# Substitutions in a nanobody against a ribosomal protein acetyltransferase

Our target was ribosomal protein S18-alanine N-acetyltransferase from Actinomycetota: MRKKHLEQVLEIERRAYPNPWSRSVFESELSQGITRSYIVALDGRAVVGYCGALYVIDEAHVTNIAVDPDWQRMHIGTRLLSGMVRRAWTRQIQAVTLEVRVSNFKAQRLYQKFGFQPAGVRKGYYQENNEDALIMWAYDIDSSEYHERVQGIEAQAGIVIESGRRRRHLWG

We started from this nanobody, numbered sequentially along its chain: DVQLQASGGGSVQAGGSLRLSCVASQNIFSTSASGWYRQVPGSQRERVALIYGDNTKYAGSVEGRFTISRDNAKNSIYLQMNNLKPEDSAVYYCRAMLERSYWGQGTQVTVSS

The predicted pose of the binder on its target:
Amino acid sequence: MRKKHLEQVLEIERRAYPNPWSRSVFESELSQGITRSYIVALDGRAVVGYCGALYVIDEAHVTNIAVDPDWQRMHIGTRLLSGMVRRAWTRQIQAVTLEVRVSNFKAQRLYQKFGFQPAGVRKGYYQENNEDALIMWAYDIDSSEYHERVQGIEAQAGIVIESGRRRRHLWG
Amino acid sequence: DVQLQASGGGSVQAGGSLRLSCVASQNIFSTSASGWYRQVPGSQRERVALIYGDNTKYAGSVEGRFTISRDNAKNSIYLQMNNLKPEDSAVYYCRAMLERSYWGQGTQVTVSS
Repeated sequence: MRKKHLEQVLEIERRAYPNPWSRSVFESELSQGITRSYIVALDGRAVVGYCGALYVIDEAHVTNIAVDPDWQRMHIGTRLLSGMVRRAWTRQIQAVTLEVRVSNFKAQRLYQKFGFQPAGVRKGYYQENNEDALIMWAYDIDSSEYHERVQGIEAQAGIVIESGRRRRHLWG
Repeated sequence: DVQLQASGGGSVQAGGSLRLSCVASQNIFSTSASGWYRQVPGSQRERVALIYGDNTKYAGSVEGRFTISRDNAKNSIYLQMNNLKPEDSAVYYCRAMLERSYWGQGTQVTVSS
């Protein structure tokens, strides 16, 4: 993700979240590239999704993951998670965590496919409807078993991993 | 706030055994993944053992020698360390993984040849 993507990212953010991040929050996150990583999913020049993480020692904490509502396909979410995990591997991250709405079964199923497991509940985490968050972790993302899991998911979804640029996605 | 207290470290000769304990101030180990990590001065903290649900995982260097276990009634996890080697000498930290990581203060293990 670069500053040139932010207009499209903000449009998705406003549609995807009831309390969207501002442009200044995203700019602050992008300026902290040592402890932050933000990627976009592209269809040609169009941003169709994005995700980001905070790195803390050996952990990645997912801050955002969103797909354009007009592009709500599992392959975009799968591409974003696969990309985030591959970025985490280059940083020698060993575990990934996120919060997800307890009502968001589709996202939870995607995370479970990527080896995330429930670890607890944060009551009233989502302020607009007082909804609980499910805390999920993938604990062993640097193992050979997890590498094989991700490769299998990518193959099943028809995701092609190439070095360098690809027209459908850009690494942040 | 959750607090973890590690204990059971000490000095032992190579081939010896130690048992580390980690006690939580709250019932955290029944629902969260937890584990043991170790750090030698000047190195990064390395993962030794994890327990989550009915699963256990170990670093290759300790597999077959170390056993992680959990006692939910005592709010505790343990690391049984057998056939200790000089390269096992480190500060050992317990960890619990819930909304964030909680860390114990560490306990020193020293293995002499």

The site combined target strand residues, including E59, Q117 to G120, R122 and W137, with loop residues such as D58, Y139, D140, D142 and W171. It offered aromatic rings, backbone hydrogen-bonding groups and plenty of negative charge.

Every structure and effect described here came from a model's prediction of the interface, not from measurement. We compared each mutant with the working design, the best one up to that point.

## T31→S/Y52→E

With T31→S/Y52→E, the modelled interaction got much weaker. Binder T31 in CDR1 had only grazed target A119, while Y52 in CDR2 had rested against target Q117 and Y139. The mutant had no reliable pose. Trading a ring for a carboxylate near an acidic loop was a plausible cause, but neither substitution was tested alone.

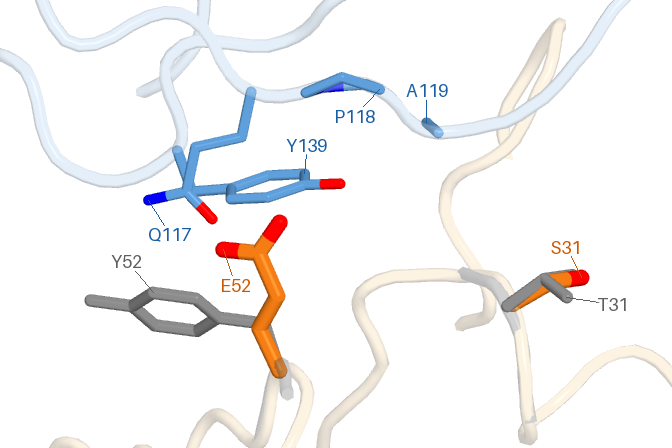
T31→S/Y52→E overlaid on the earlier pose near target Q117, A119 and Y139, with old side chains gray, new ones orange and target residues blue. Here and below, any dashes link polar atoms that lie close in one sampled model; only those that persist from model to model count as bonds in the text.

## R95→Y

R95→Y was expected to hurt badly. This CDR3 arginine had formed salt bridges with target D58 and E59, and without it the model could not place the nanobody confidently. Neutral tyrosine presumably left that acidic pair without a charge partner.

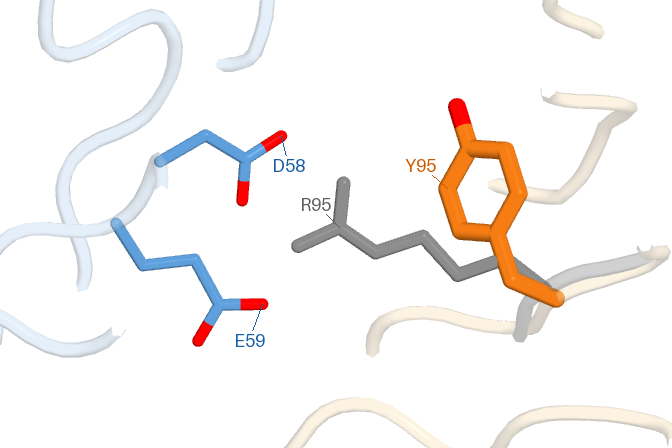
R95→Y overlaid on the earlier pose beside target D58 and E59.

## L98→G

L98→G in CDR3 made the modelled interaction stronger. Leucine and glycine both hydrogen-bonded to target W137 through the backbone, and binder E99 now gained a backbone bond to target R122. Glycine's flexibility may have helped the loop settle. This became the working design.

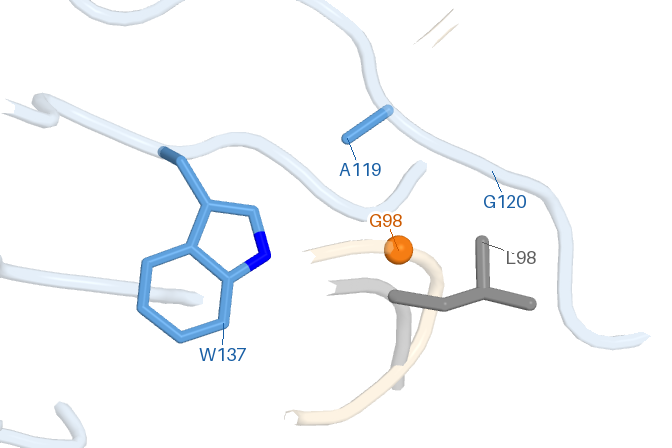
L98→G near target A119, G120 and W137.

## S101→D

S101→D left the nanobody far less likely to bind, by the model. The CDR3 serine had hydrogen-bonded to target E59, and no dependable pose remained. Aspartate probably replaced that bond with repulsion between two carboxylates.

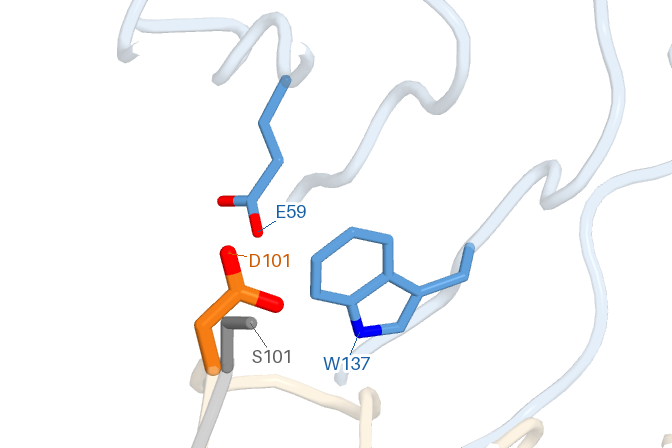
S101→D overlaid on the earlier pose beside target E59 and W137.

## G53→K/E99→D

G53→K/E99→D was expected to help, and we carried both forward. Neither glycine nor lysine at CDR2 position 53 made a steady contact here, and D99 in CDR3 kept the backbone bond to target R122. The contacts did not explain the gain or show which substitution earned it.

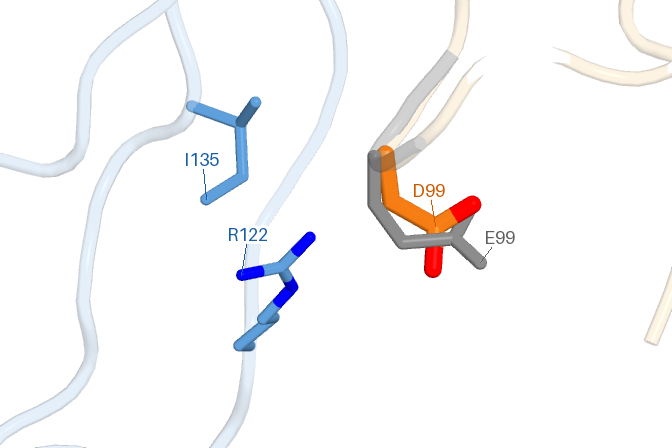
E99→D near target R122 and I135.

## A33→G

The modelled interaction got stronger with A33→G in CDR1. Alanine had leaned on target Y139, whereas glycine made a backbone hydrogen bond to it. Binder L50 and Y52 also gained packing against target D140, and Y52 hydrogen-bonded to it. Removing the methyl group seemingly allowed a closer fit, and G33 joined the working design.

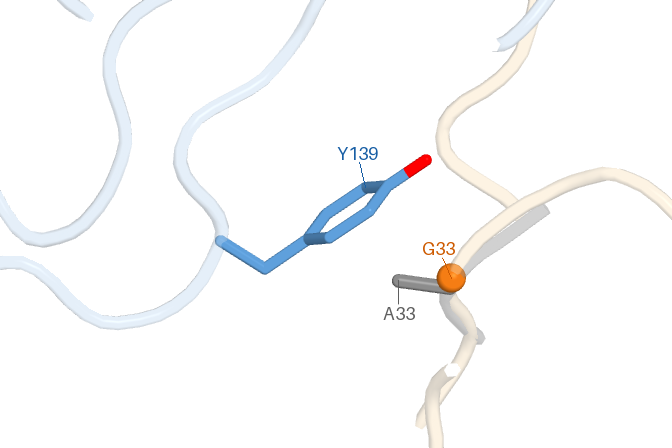
A33→G beside target Y139.

## S32→K/R95→W

S32→K/R95→W made binding much less likely, by the model. Binder S32 in CDR1 had hydrogen-bonded to the backbone of target A119, and R95 had paired with target D58 and E59. No convincing pose emerged. Losing the arginine might have sufficed, as with tyrosine earlier, so the lysine's effect remained unknown.

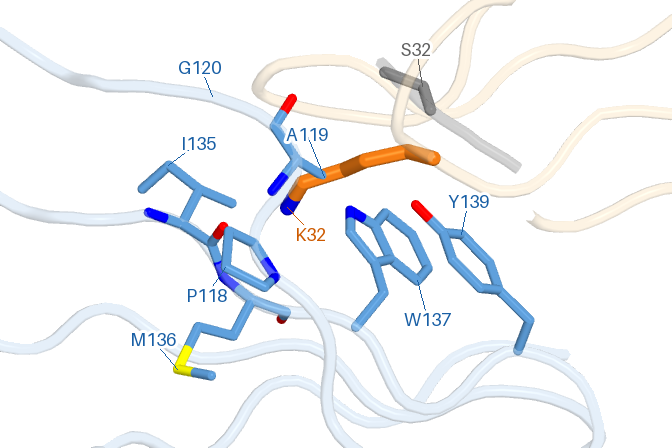
S32→K overlaid on the earlier pose near target A119, W137 and Y139.

## Y52→K

Y52→K weakened the modelled interaction. The tyrosine had touched target Q117, Y139 and D140, hydrogen-bonding to the last, while lysine kept only Y139. Binder S32 lost its bond to target A119, L50 left D140, and K53 lost the contact it by then had with Q117. A flexible chain apparently supported this region less well than a ring.

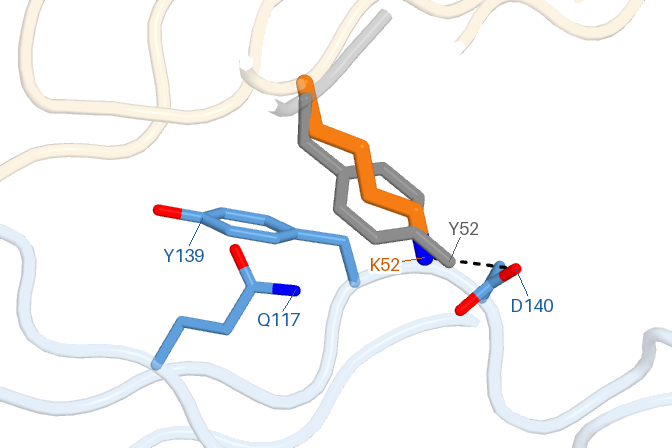
Y52→K among target Q117, Y139 and D140.

## A59→V

A59→V in CDR2 left the modelled interaction essentially unchanged. Both side chains merely brushed target W171, so the extra bulk seemed to find little use. We kept alanine.

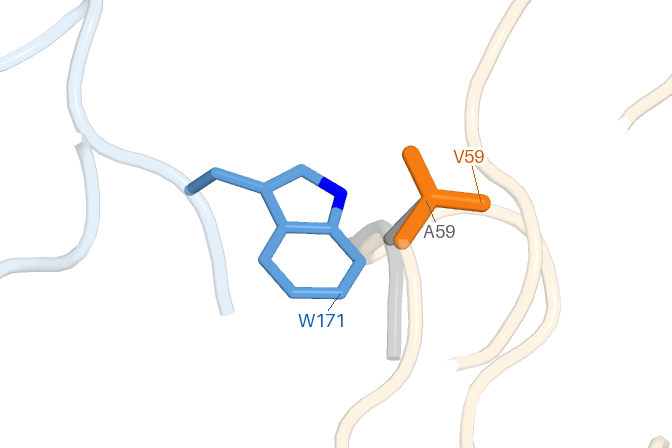
A59→V near target W171.

## Y58→F/S101→D

Y58→F/S101→D was expected to hurt severely. Binder Y58 in CDR2 had lain at the fringe, by target W171 and G172, while S101 had bonded to target E59 and nestled against W137. The pose became uncertain. Aspartate had already done this alone, making it the likelier cause.

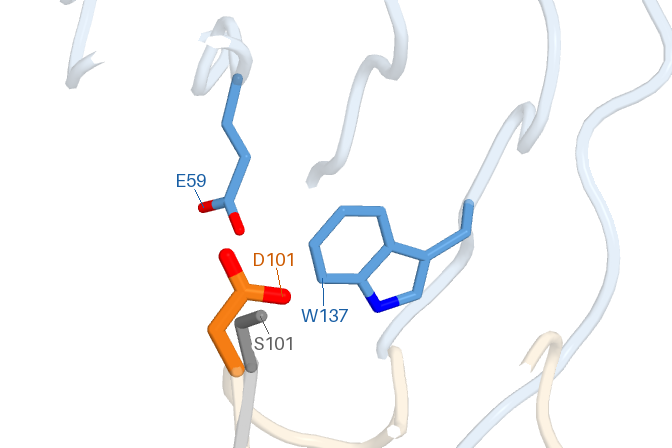
S101→D overlaid on the earlier pose near target E59 and W137.

## L50→K/G98→D

With L50→K/G98→D, the modelled interaction was far weaker. Binder L50 in CDR2 had packed against target Y139, D140 and W171. Lysine gave up both rings and formed a salt bridge with D140, as did framework R47. D98 kept the backbone bond to target W137, but binder S32 lost its bond to A119 and Y52 let go of D140. The new salt bridges evidently did not compensate, though the blame could not be divided between the substitutions.

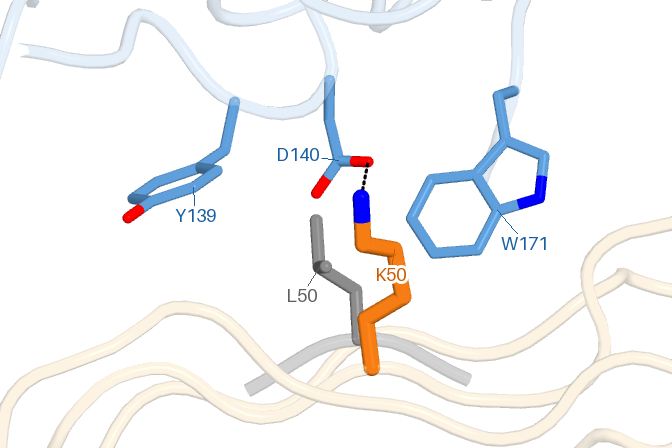
L50→K among target Y139, D140 and W171.

## G98→Y/D99→L

G98→Y/D99→L made the nanobody much less likely to bind, by the model. These binder positions had made backbone bonds to target W137 and R122, and the mutant could not be positioned with confidence. Added bulk or the lost charge may have unsettled CDR3.

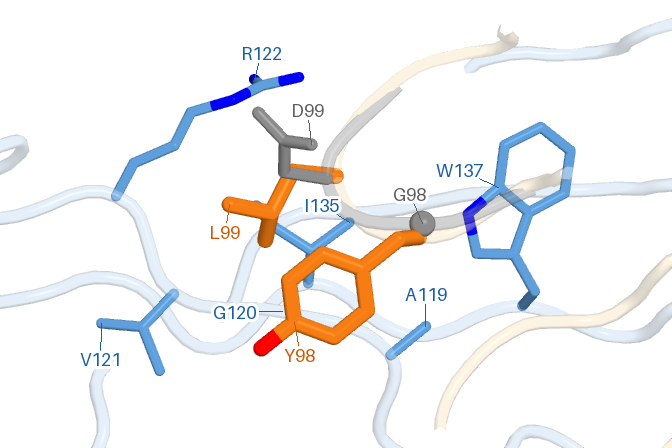
G98→Y/D99→L overlaid on the earlier pose near target G120, R122 and W137.

## D99→I

D99→I was expected to hurt a great deal. Isoleucine kept the backbone bond to target R122 and added packing on G120 and R122, while binder R47 gained a salt bridge to D140. However, binder S32 lost its bond to target A119, and R47 and L50 lost their packing on W171. An acidic residue near R122 may have helped hold the wider arrangement.

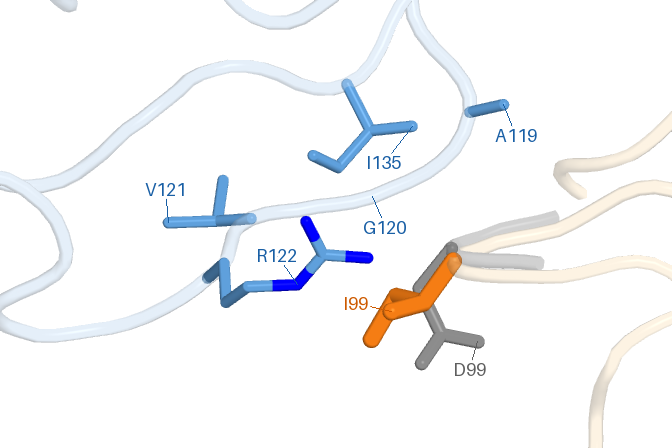
D99→I near target G120, R122 and I135.

## Y58→Q

Y58→Q made no real difference to the modelled interaction. Like tyrosine, glutamine only skimmed target W171 and G172, suggesting that this ring contributed little. The working design stayed as it was.

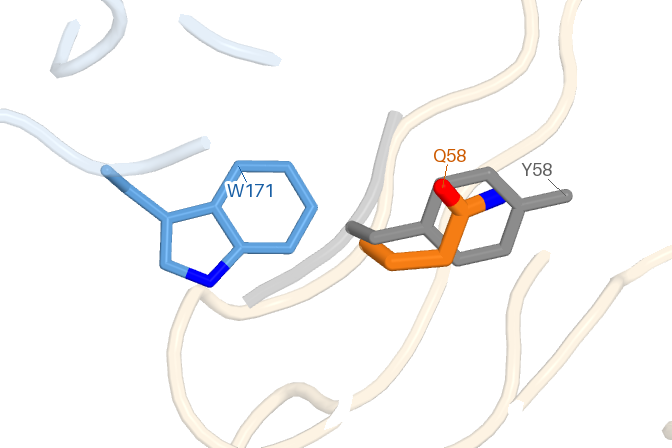
Y58→Q near target W171.

## K53→V

After K53→V, the nanobody was about as likely to bind, by the model. Valine took over lysine's packing on target Q117, although binder Y52 lost its own contact there. Positive charge seemed unnecessary at position 53, but with no gain we retained lysine.

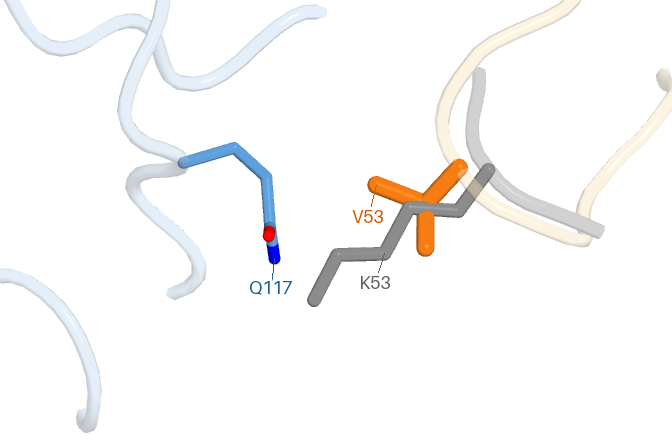
K53→V beside target Q117.

## Y52→F/G98→F

Y52→F/G98→F was expected neither to help nor to hurt, and was not kept. Binder F52 still lay against target Y139 and D140, without the hydrogen bond or the Q117 contact. F98 retained the backbone bond to W137 and added packing on A119 and G120. Meanwhile, binder S32 lost its bond to A119, and L50 left Y139 and D140. Gains and losses may have cancelled.

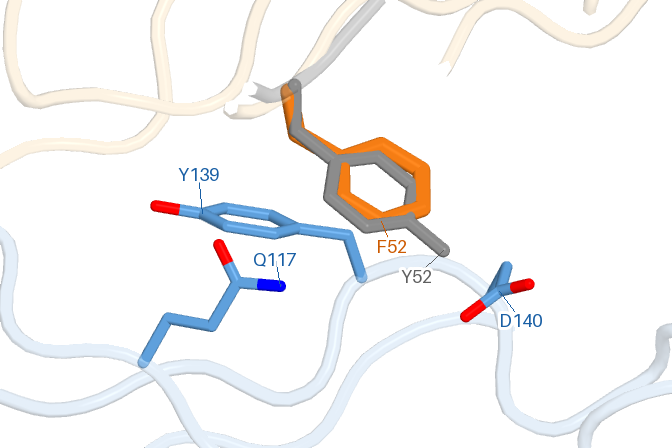
Y52→F among target Q117, Y139 and D140.

## G98→L

G98→L, restoring the original residue, left the modelled interaction about level. Leucine kept the backbone bond to target W137 and packed on A119. Binder T31 replaced S32 in bonding to A119's backbone, while L50 lost contact with Y139 and D140. Glycine stayed, though its earlier advantage apparently depended on the surrounding sequence.

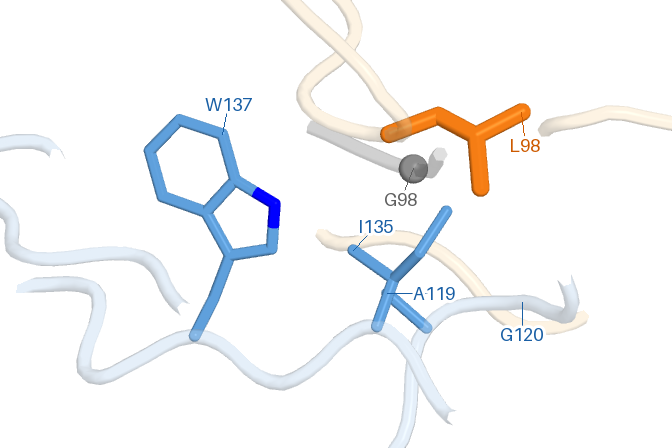
G98→L near target A119, G120 and W137.

## What this target wants

The best design overall carried A33→G/G53→K/L98→G/E99→D: DVQLQASGGGSVQAGGSLRLSCVASQNIFSTSGSGWYRQVPGSQRERVALIYKDNTKYAGSVEGRFTISRDNAKNSIYLQMNNLKPEDSAVYYCRAMGDRSYWGQGTQVTVSS

Its interface was confidently predicted, and its modelled interaction was far stronger than at the start.

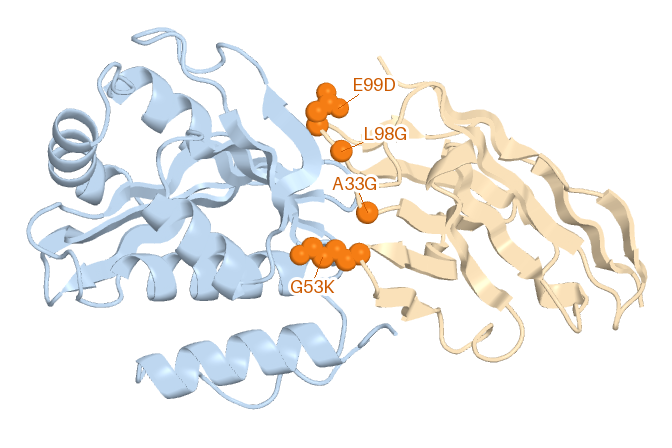
The final complex, with the target pale blue, the binder pale orange and side chains that differ from the start as orange spheres.

The predictions favored charge matching at the acidic patches. Binder R95 paired with target D58 and E59, supported by the small, neutral hydrogen-bond donor S101. Binder R47 paired with target D142, and K57 with D140 and E145, although neither was varied.

Around target Y139, they favored glycine at binder position 33 and an aromatic ring at 52. Hydrophobic L50 and M97 packed there too, though their individual contributions were not isolated. Backbone hydrogen bonds tied binder positions 33 and 97 to target Y139, 98 to W137 and 99 to R122, while S32 bonded to the backbone of A119. Position 99 fared best with an acidic side chain. Position 98 accepted glycine or leucine in the final background, and 53, 58 and 59 tolerated substitution.

The predictions argued against replacing R95 with an aromatic residue, putting an acid at 101, or placing lysine at 52 or a hydrophobic side chain at 99. They also gave little reason to pursue a new salt bridge or packing contact at the expense of the surrounding network.